Edits to a helical minibinder against a Streptomyces I36 family protein

A tryptophan in a loop marked the binding site on the target, a Streptomyces protein of peptidase inhibitor family I36. Aspartates lay near it, and further aromatic residues lined the neighboring strands. All structures and binding effects reported here came from computation, and none from experiment.

Target sequence: MKKTARRAVAISGMTLAIGATLGAAPAFGFYAWQGDDYAYTTNGGRNAEVCDWEADGNKIKAQYRRDGSDTIKNWWNELGDGSCYPTPEGREINKMRVVEQRFAAPDVEGKWYYR

Starting binder, 67 residues: QFIDYVEKKKLSKKEFKKEFKKRLLALIAKAEAAAGSKNAEAAAKELVTFHRDSFDFFNKNIKGQDQ

The starting binder faced the target with its second and third helices. Binder F16, K17, F20, F55 and F58 surrounded the target's loop tryptophan, W53, while L24, L25, I28, L47 and H51 covered the target's other aromatics, F28, Y31, W33, Y38 and Y40. Binder lysines reached target D36 and D81. Each step edited the running best and was compared with it.

With A31L, H51Y and F58N, made together in the first step, the binder was predicted to bind the target far less avidly. No reliable model of the complex emerged. Binder A31 had made no steady contact, but H51 had hydrogen-bonded to target Y38 and rested on Y38 and Y40, and F58 had covered target W53, D81 and G82. Crowding at 51 or losing the ring at 58 could have been responsible. The starting design was retained.

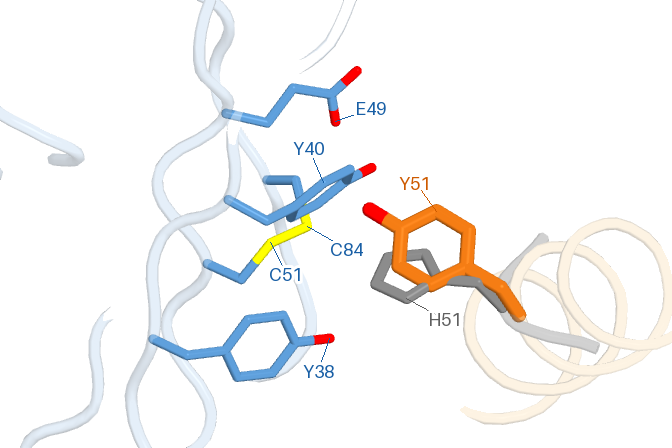
H51Y overlaid on the earlier pose near target Y38, Y40 and C84, with the old side chain gray, the new one orange and target residues blue. Only one of the repeated predictions is pictured each time, with dashes for its possible hydrogen bonds; the text follows the consensus of the predictions, so the two can differ.

Scoring of F58Y, in the third helix, placed it above the running best for predicted binding. The tyrosine kept the phenylalanine's packing against target W53, D81 and G82 and added a hydrogen bond to D81. Binder A31 also came to rest on target F28. The hydroxyl probably helped by supplying the nearby aspartate with a partner at no cost in aromatic surface. F58Y was carried forward.

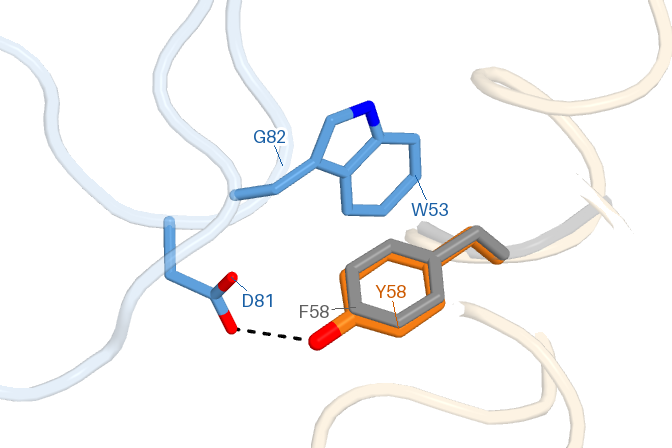
F58Y with target W53, D81 and G82.

The third step combined F20H and F55E, and predicted binding improved, tentatively. In the second helix, binder F20 had touched target Y38 and W53, whereas histidine touched only W53. In the third, F55 had spanned target W53, G82, S83 and C84, whereas glutamate met only C84. Meanwhile, binder L24 gained packing and H51 a hydrogen bond with target Y31. Removing bulk may have let the helices settle toward Y31, although neither edit could be credited separately. Both were kept.

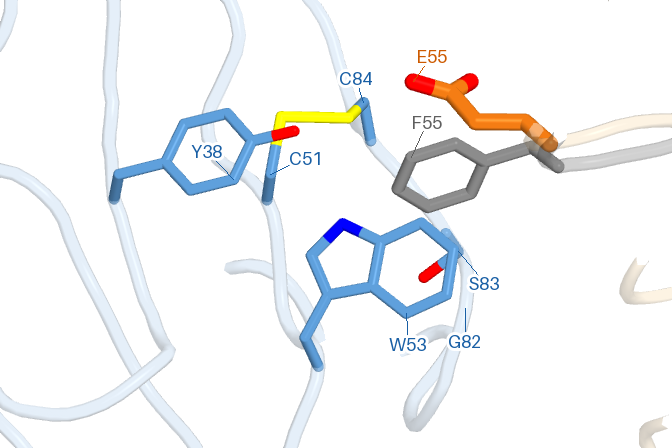
F55E with target W53, G82, S83 and C84.

Our calculations indicated that H20Y strongly disfavored complex formation. Like the histidine, the tyrosine lay against target W53, and it added a hydrogen bond to target Y38, but binder L24 lost contact with target Y31. The longer side chain may have disturbed the neighboring packing, though these changes hardly explained so large a drop. H20 stayed.

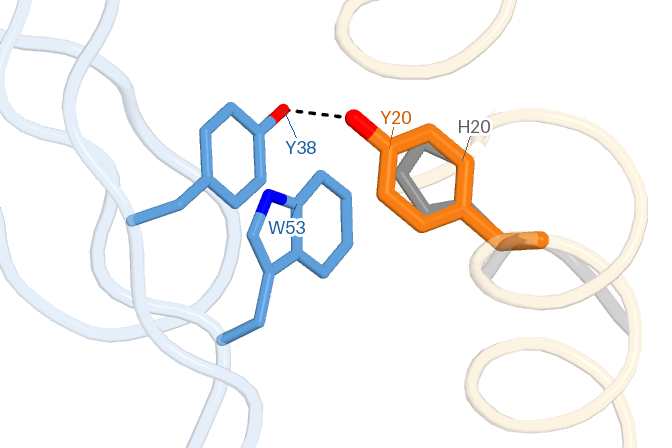
H20Y with target Y38 and W53, the old binder overlaid on the new pose.

Judged against the running best, the variant carrying K21A, V48P and E55R had a far looser predicted hold on the target. Its placement was too uncertain to assign contacts. Binder K21 had lain on target W33, hydrogen-bonded to the G35 backbone and formed a salt bridge with D36, roles that alanine's methyl group could not fill. Proline at the non-contacting position 48 risked kinking the third helix, and E55R reversed a charge beside target C84. All were discarded without their effects being separated.

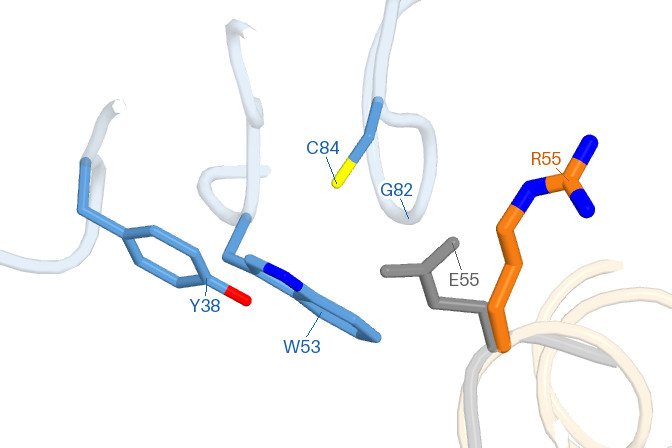
E55R overlaid on the earlier pose near target Y38, W53, G82 and C84.

Against the running best, I28F with E55I likely lost on predicted binding. Binder I28, in the second helix, had touched target Y31, and phenylalanine extended this to target F28, W33, Y38 and Y40. Isoleucine at 55 met target W53 in place of C84. Binder E32 gained contact with Y31, but L24 lost it, and the H51 hydrogen bond moved from Y31 to Y40. The added hydrophobic bulk perhaps displaced a better arrangement around Y31. Neither edit was kept.

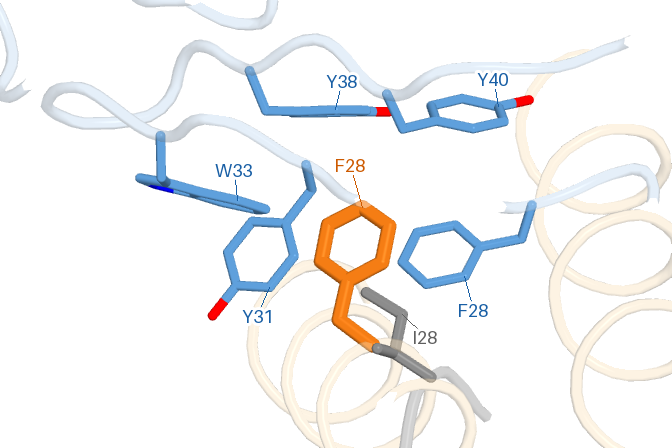
I28F with target F28, Y31, W33, Y38 and Y40.

With L24I and A44V, the binder was expected to bind less avidly. Isoleucine at 24 met the same target residues as leucine, namely Y31, W33 and Y38, while position 44 in the third helix traded target A27 for F28. Binder H20 picked up target Y38, but K21 lost its salt bridge to target D36. That loss may have mattered, as may the lower helix propensity of both β-branched replacements. The running best was unchanged.

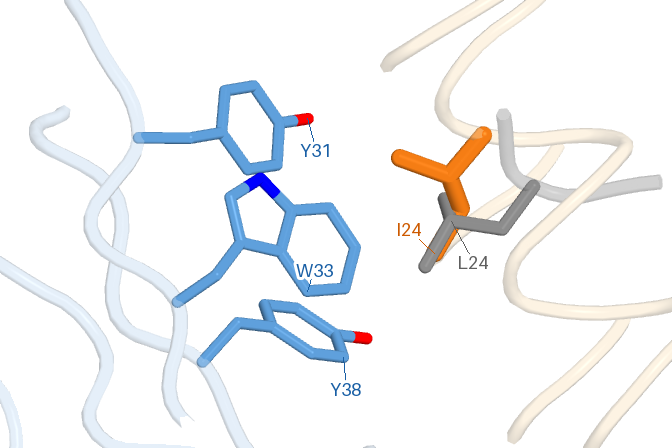
L24I with target Y31, W33 and Y38.

Scoring of K17R with L25M, both in the second helix, put predicted binding far below the running best. Methionine lay on target W33 as leucine had. Arginine, however, only packed against target W53 and A55, giving up the lysine's hydrogen bond to the W53 backbone and its salt bridge with target D81. This pointed to K17R as the likelier cause and suggested that positive charge alone was insufficient there. Both edits were dropped.

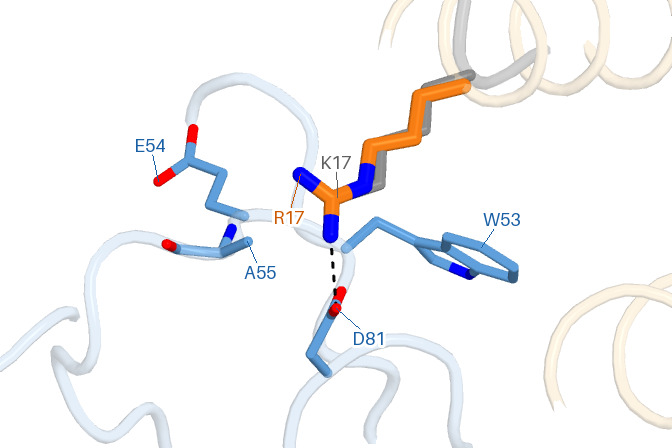
K17R with target W53, A55 and D81.

Predicted binding after K21R was unchanged, tentatively. Arginine preserved the contact with target W33 and the hydrogen bond to the G35 backbone, but exchanged the D36 salt bridge for packing and a backbone hydrogen bond at that residue. The binder shifted, bringing its I28 onto W33. Gains and losses apparently balanced, and K21 remained.

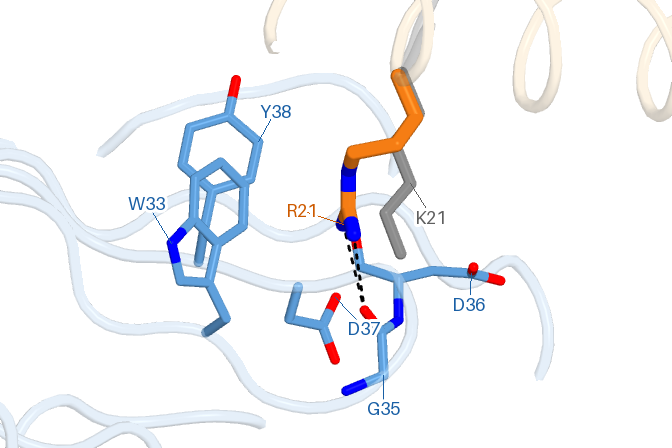
K21R with target W33, G35 and D36.

For H20Q, L24T and Y58F together, our calculations indicated that complex formation was strongly disfavored. They gave no dependable binding arrangement. The edits removed a ring from beside target W53, put a small polar residue against target Y31, W33 and Y38, and deleted the hydroxyl that bonded to target D81. Phenylalanine at 58 had supported a complex in the starting design, so its return alone seemed an unlikely explanation. None was adopted.

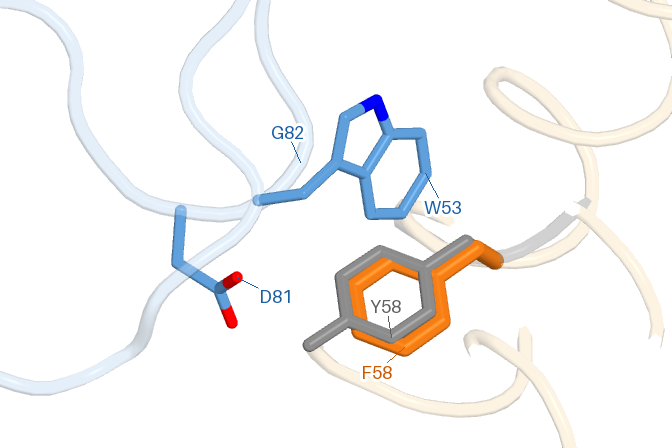
Y58F overlaid on the earlier pose near target W53, D81 and G82.

The variant with K13R and N59H had a predicted hold neither firmer nor looser than the running best. Binder K13, early in the second helix, no longer made a steady contact, and arginine formed a salt bridge with target D81. Histidine at 59 kept the asparagine's hydrogen bond to the target G82 backbone, packed against G82 and also bonded to S83. The contacts did not explain why these additions brought no gain. The pair was set aside.

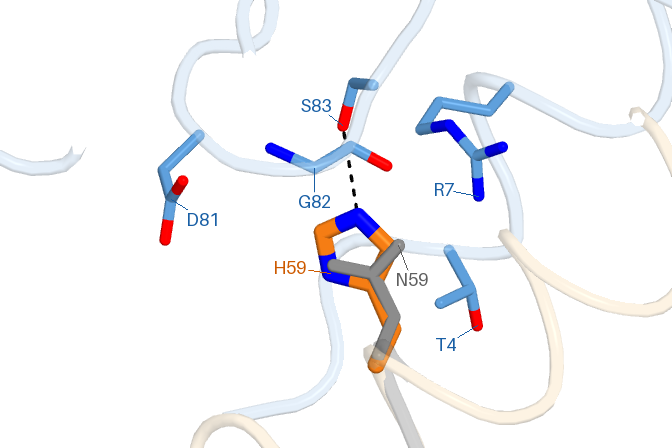
N59H with target G82 and S83, the old binder overlaid on the new pose.

Against the running best, the combination of D4E, K9N and H51T likely lost on computed binding by a wide margin. The binder could not be positioned with confidence. Its D4 and K9, in the first helix, had made no steady contact, whereas H51 had sat among target Y31, Y38 and Y40 and hydrogen-bonded to Y31. Threonine was probably too short to fill that space, although effects on the first helix could not be excluded. All three edits were discarded.

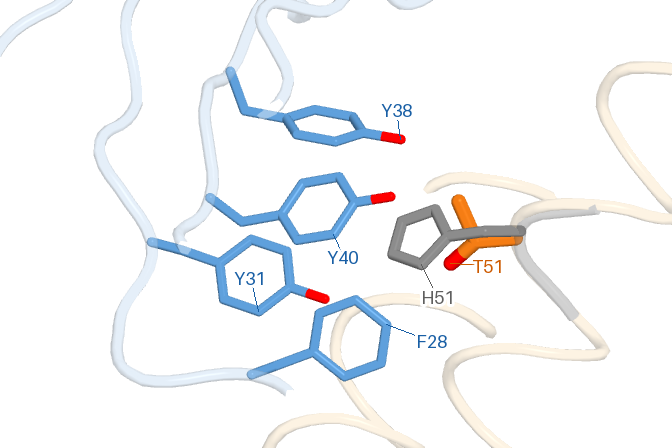
H51T overlaid on the earlier pose near target Y31, Y38 and Y40.

With K21R, V48A and N59H, the binder was predicted to bind more avidly. Binder R21 again rested on target W33 and D36 and bonded to the G35 and D36 backbones, and the pose shifted so that I28 reached W33. H59 again engaged target G82 and S83. Position 48 made no steady contact before or after, though alanine generally suits a helix better than valine. K21R had tied alone and N59H had tied alongside K13R, so the gain could have come from their combination, from V48A, or both. All three were carried forward.

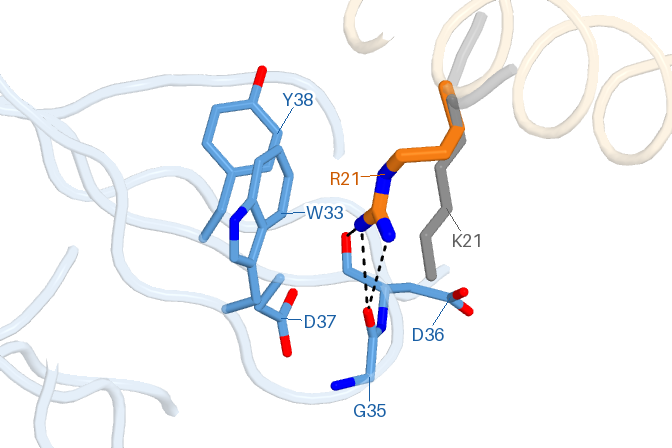
K21R with target W33, G35, D36 and Y38.

Scoring of D56V left predicted binding level with the running best. Neither side chain at this third-helix position made steady contact with the target, which probably explained why swapping a charge for a hydrophobic group mattered little. D56 was retained.

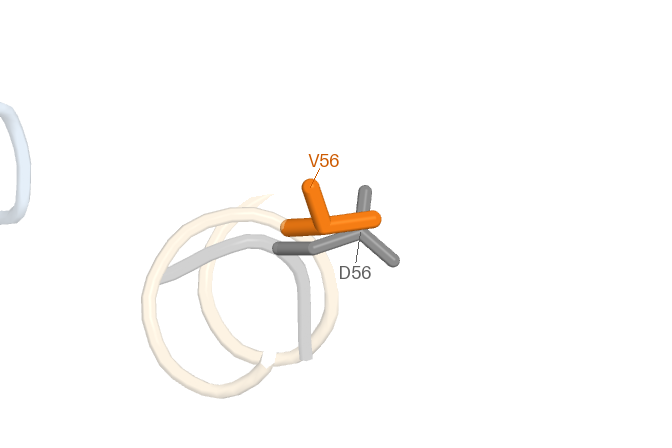
D56V, with no target residue close enough to be drawn.

Predicted binding after K17Y, H20Y and L47K was sharply reduced, tentatively. No trustworthy complex was obtained. Tyrosine at 17 could not replace the lysine's salt bridge with target D81, and H20Y had already fared badly alone. In the third helix, L47K put a charge where leucine had covered target F28 and Y31. Any of these could have contributed, and none was kept.

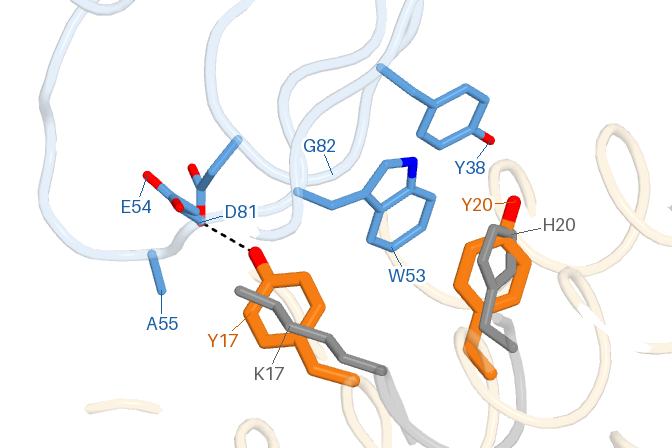
K17Y and H20Y with target Y38, W53 and D81.

Our calculations indicated that E7L, K9N and K13R together disfavored complex formation. Binder positions 7 and 9 stayed clear of the target, and R13 again added a salt bridge with target D81. The contacts did not account for the decline, which may have reflected changes within the first helix. The edits were dropped.

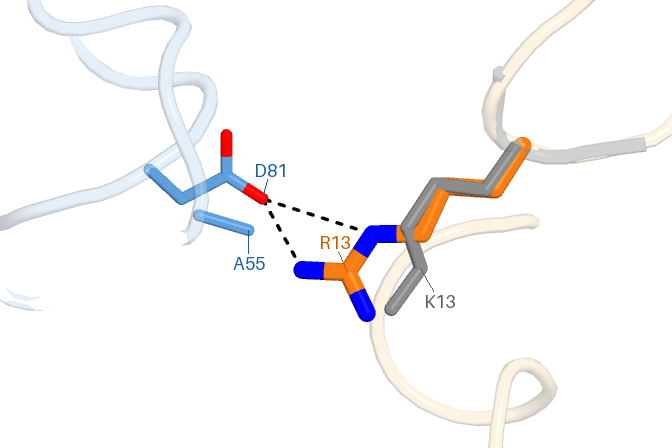
K13R with target A55 and D81, the old binder overlaid on the new pose.

Judged against the running best, the R21P variant's predicted hold was looser. Proline kept none of the arginine's contacts with target W33, G35 and D36. The binder shifted, and its K17 lost the hydrogen bond to the target W53 backbone. Lacking both reach and a backbone NH, proline probably released this part of the target and distorted the second helix. R21 stayed.

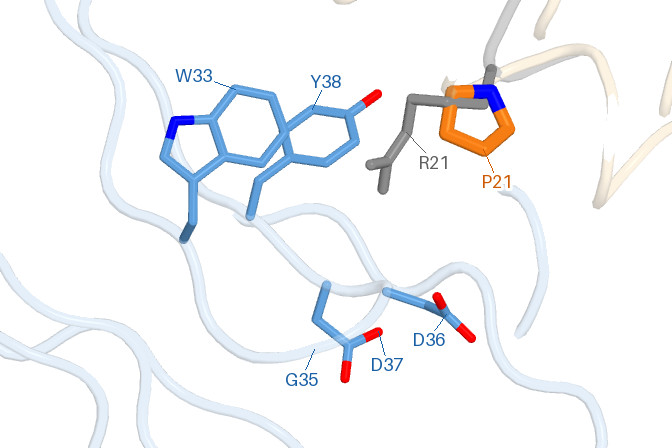
R21P with target W33, G35 and D36.

The best design overall came from the thirteenth step and carried F20H, K21R, V48A, F55E, F58Y and N59H. Its predicted binding was far better than that of the starting design, and its interface was modelled with confidence.

Final binder: QFIDYVEKKKLSKKEFKKEHRKRLLALIAKAEAAAGSKNAEAAAKELATFHRDSEDFYHKNIKGQDQ

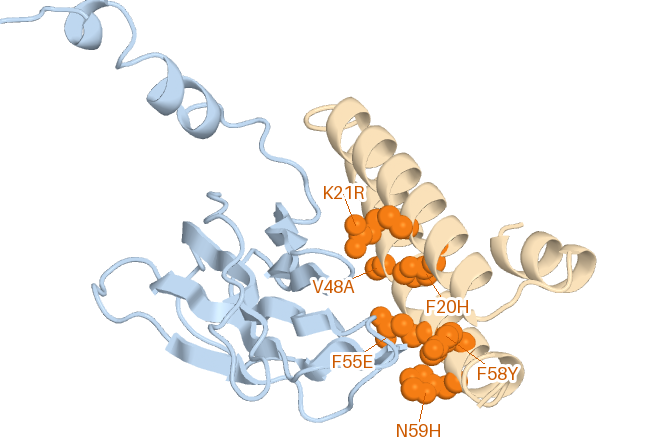
The final complex, with the target pale blue, the binder pale orange and side chains that differ from the start as orange spheres.

The predictions favored a binder that surrounded target W53 with F16, K17, H20 and Y58. Tyrosine at 58 had the clearest individual support, combining a packing ring with a hydroxyl for target D81. Lysine at 17 bridged W53 and D81, and a long basic residue at 21 suited target W33, G35 and D36. The target's other aromatics were covered by aliphatic binder residues at 24, 25, 28 and 47, with histidine at 51 hydrogen-bonding to Y31. Binder E55, H59 and K63 lined the target segment from D81 to C84.

The predictions argued against tyrosine at 20 and proline at 21. Less directly, because the edits came in groups, they argued against replacing K17, L24 or H51 and against adding hydrophobic bulk at 28 and 55. Extra contacts did not reliably improve predicted binding, and the favored designs preserved both the packing around target Y31 and the polar links to W53 and D81.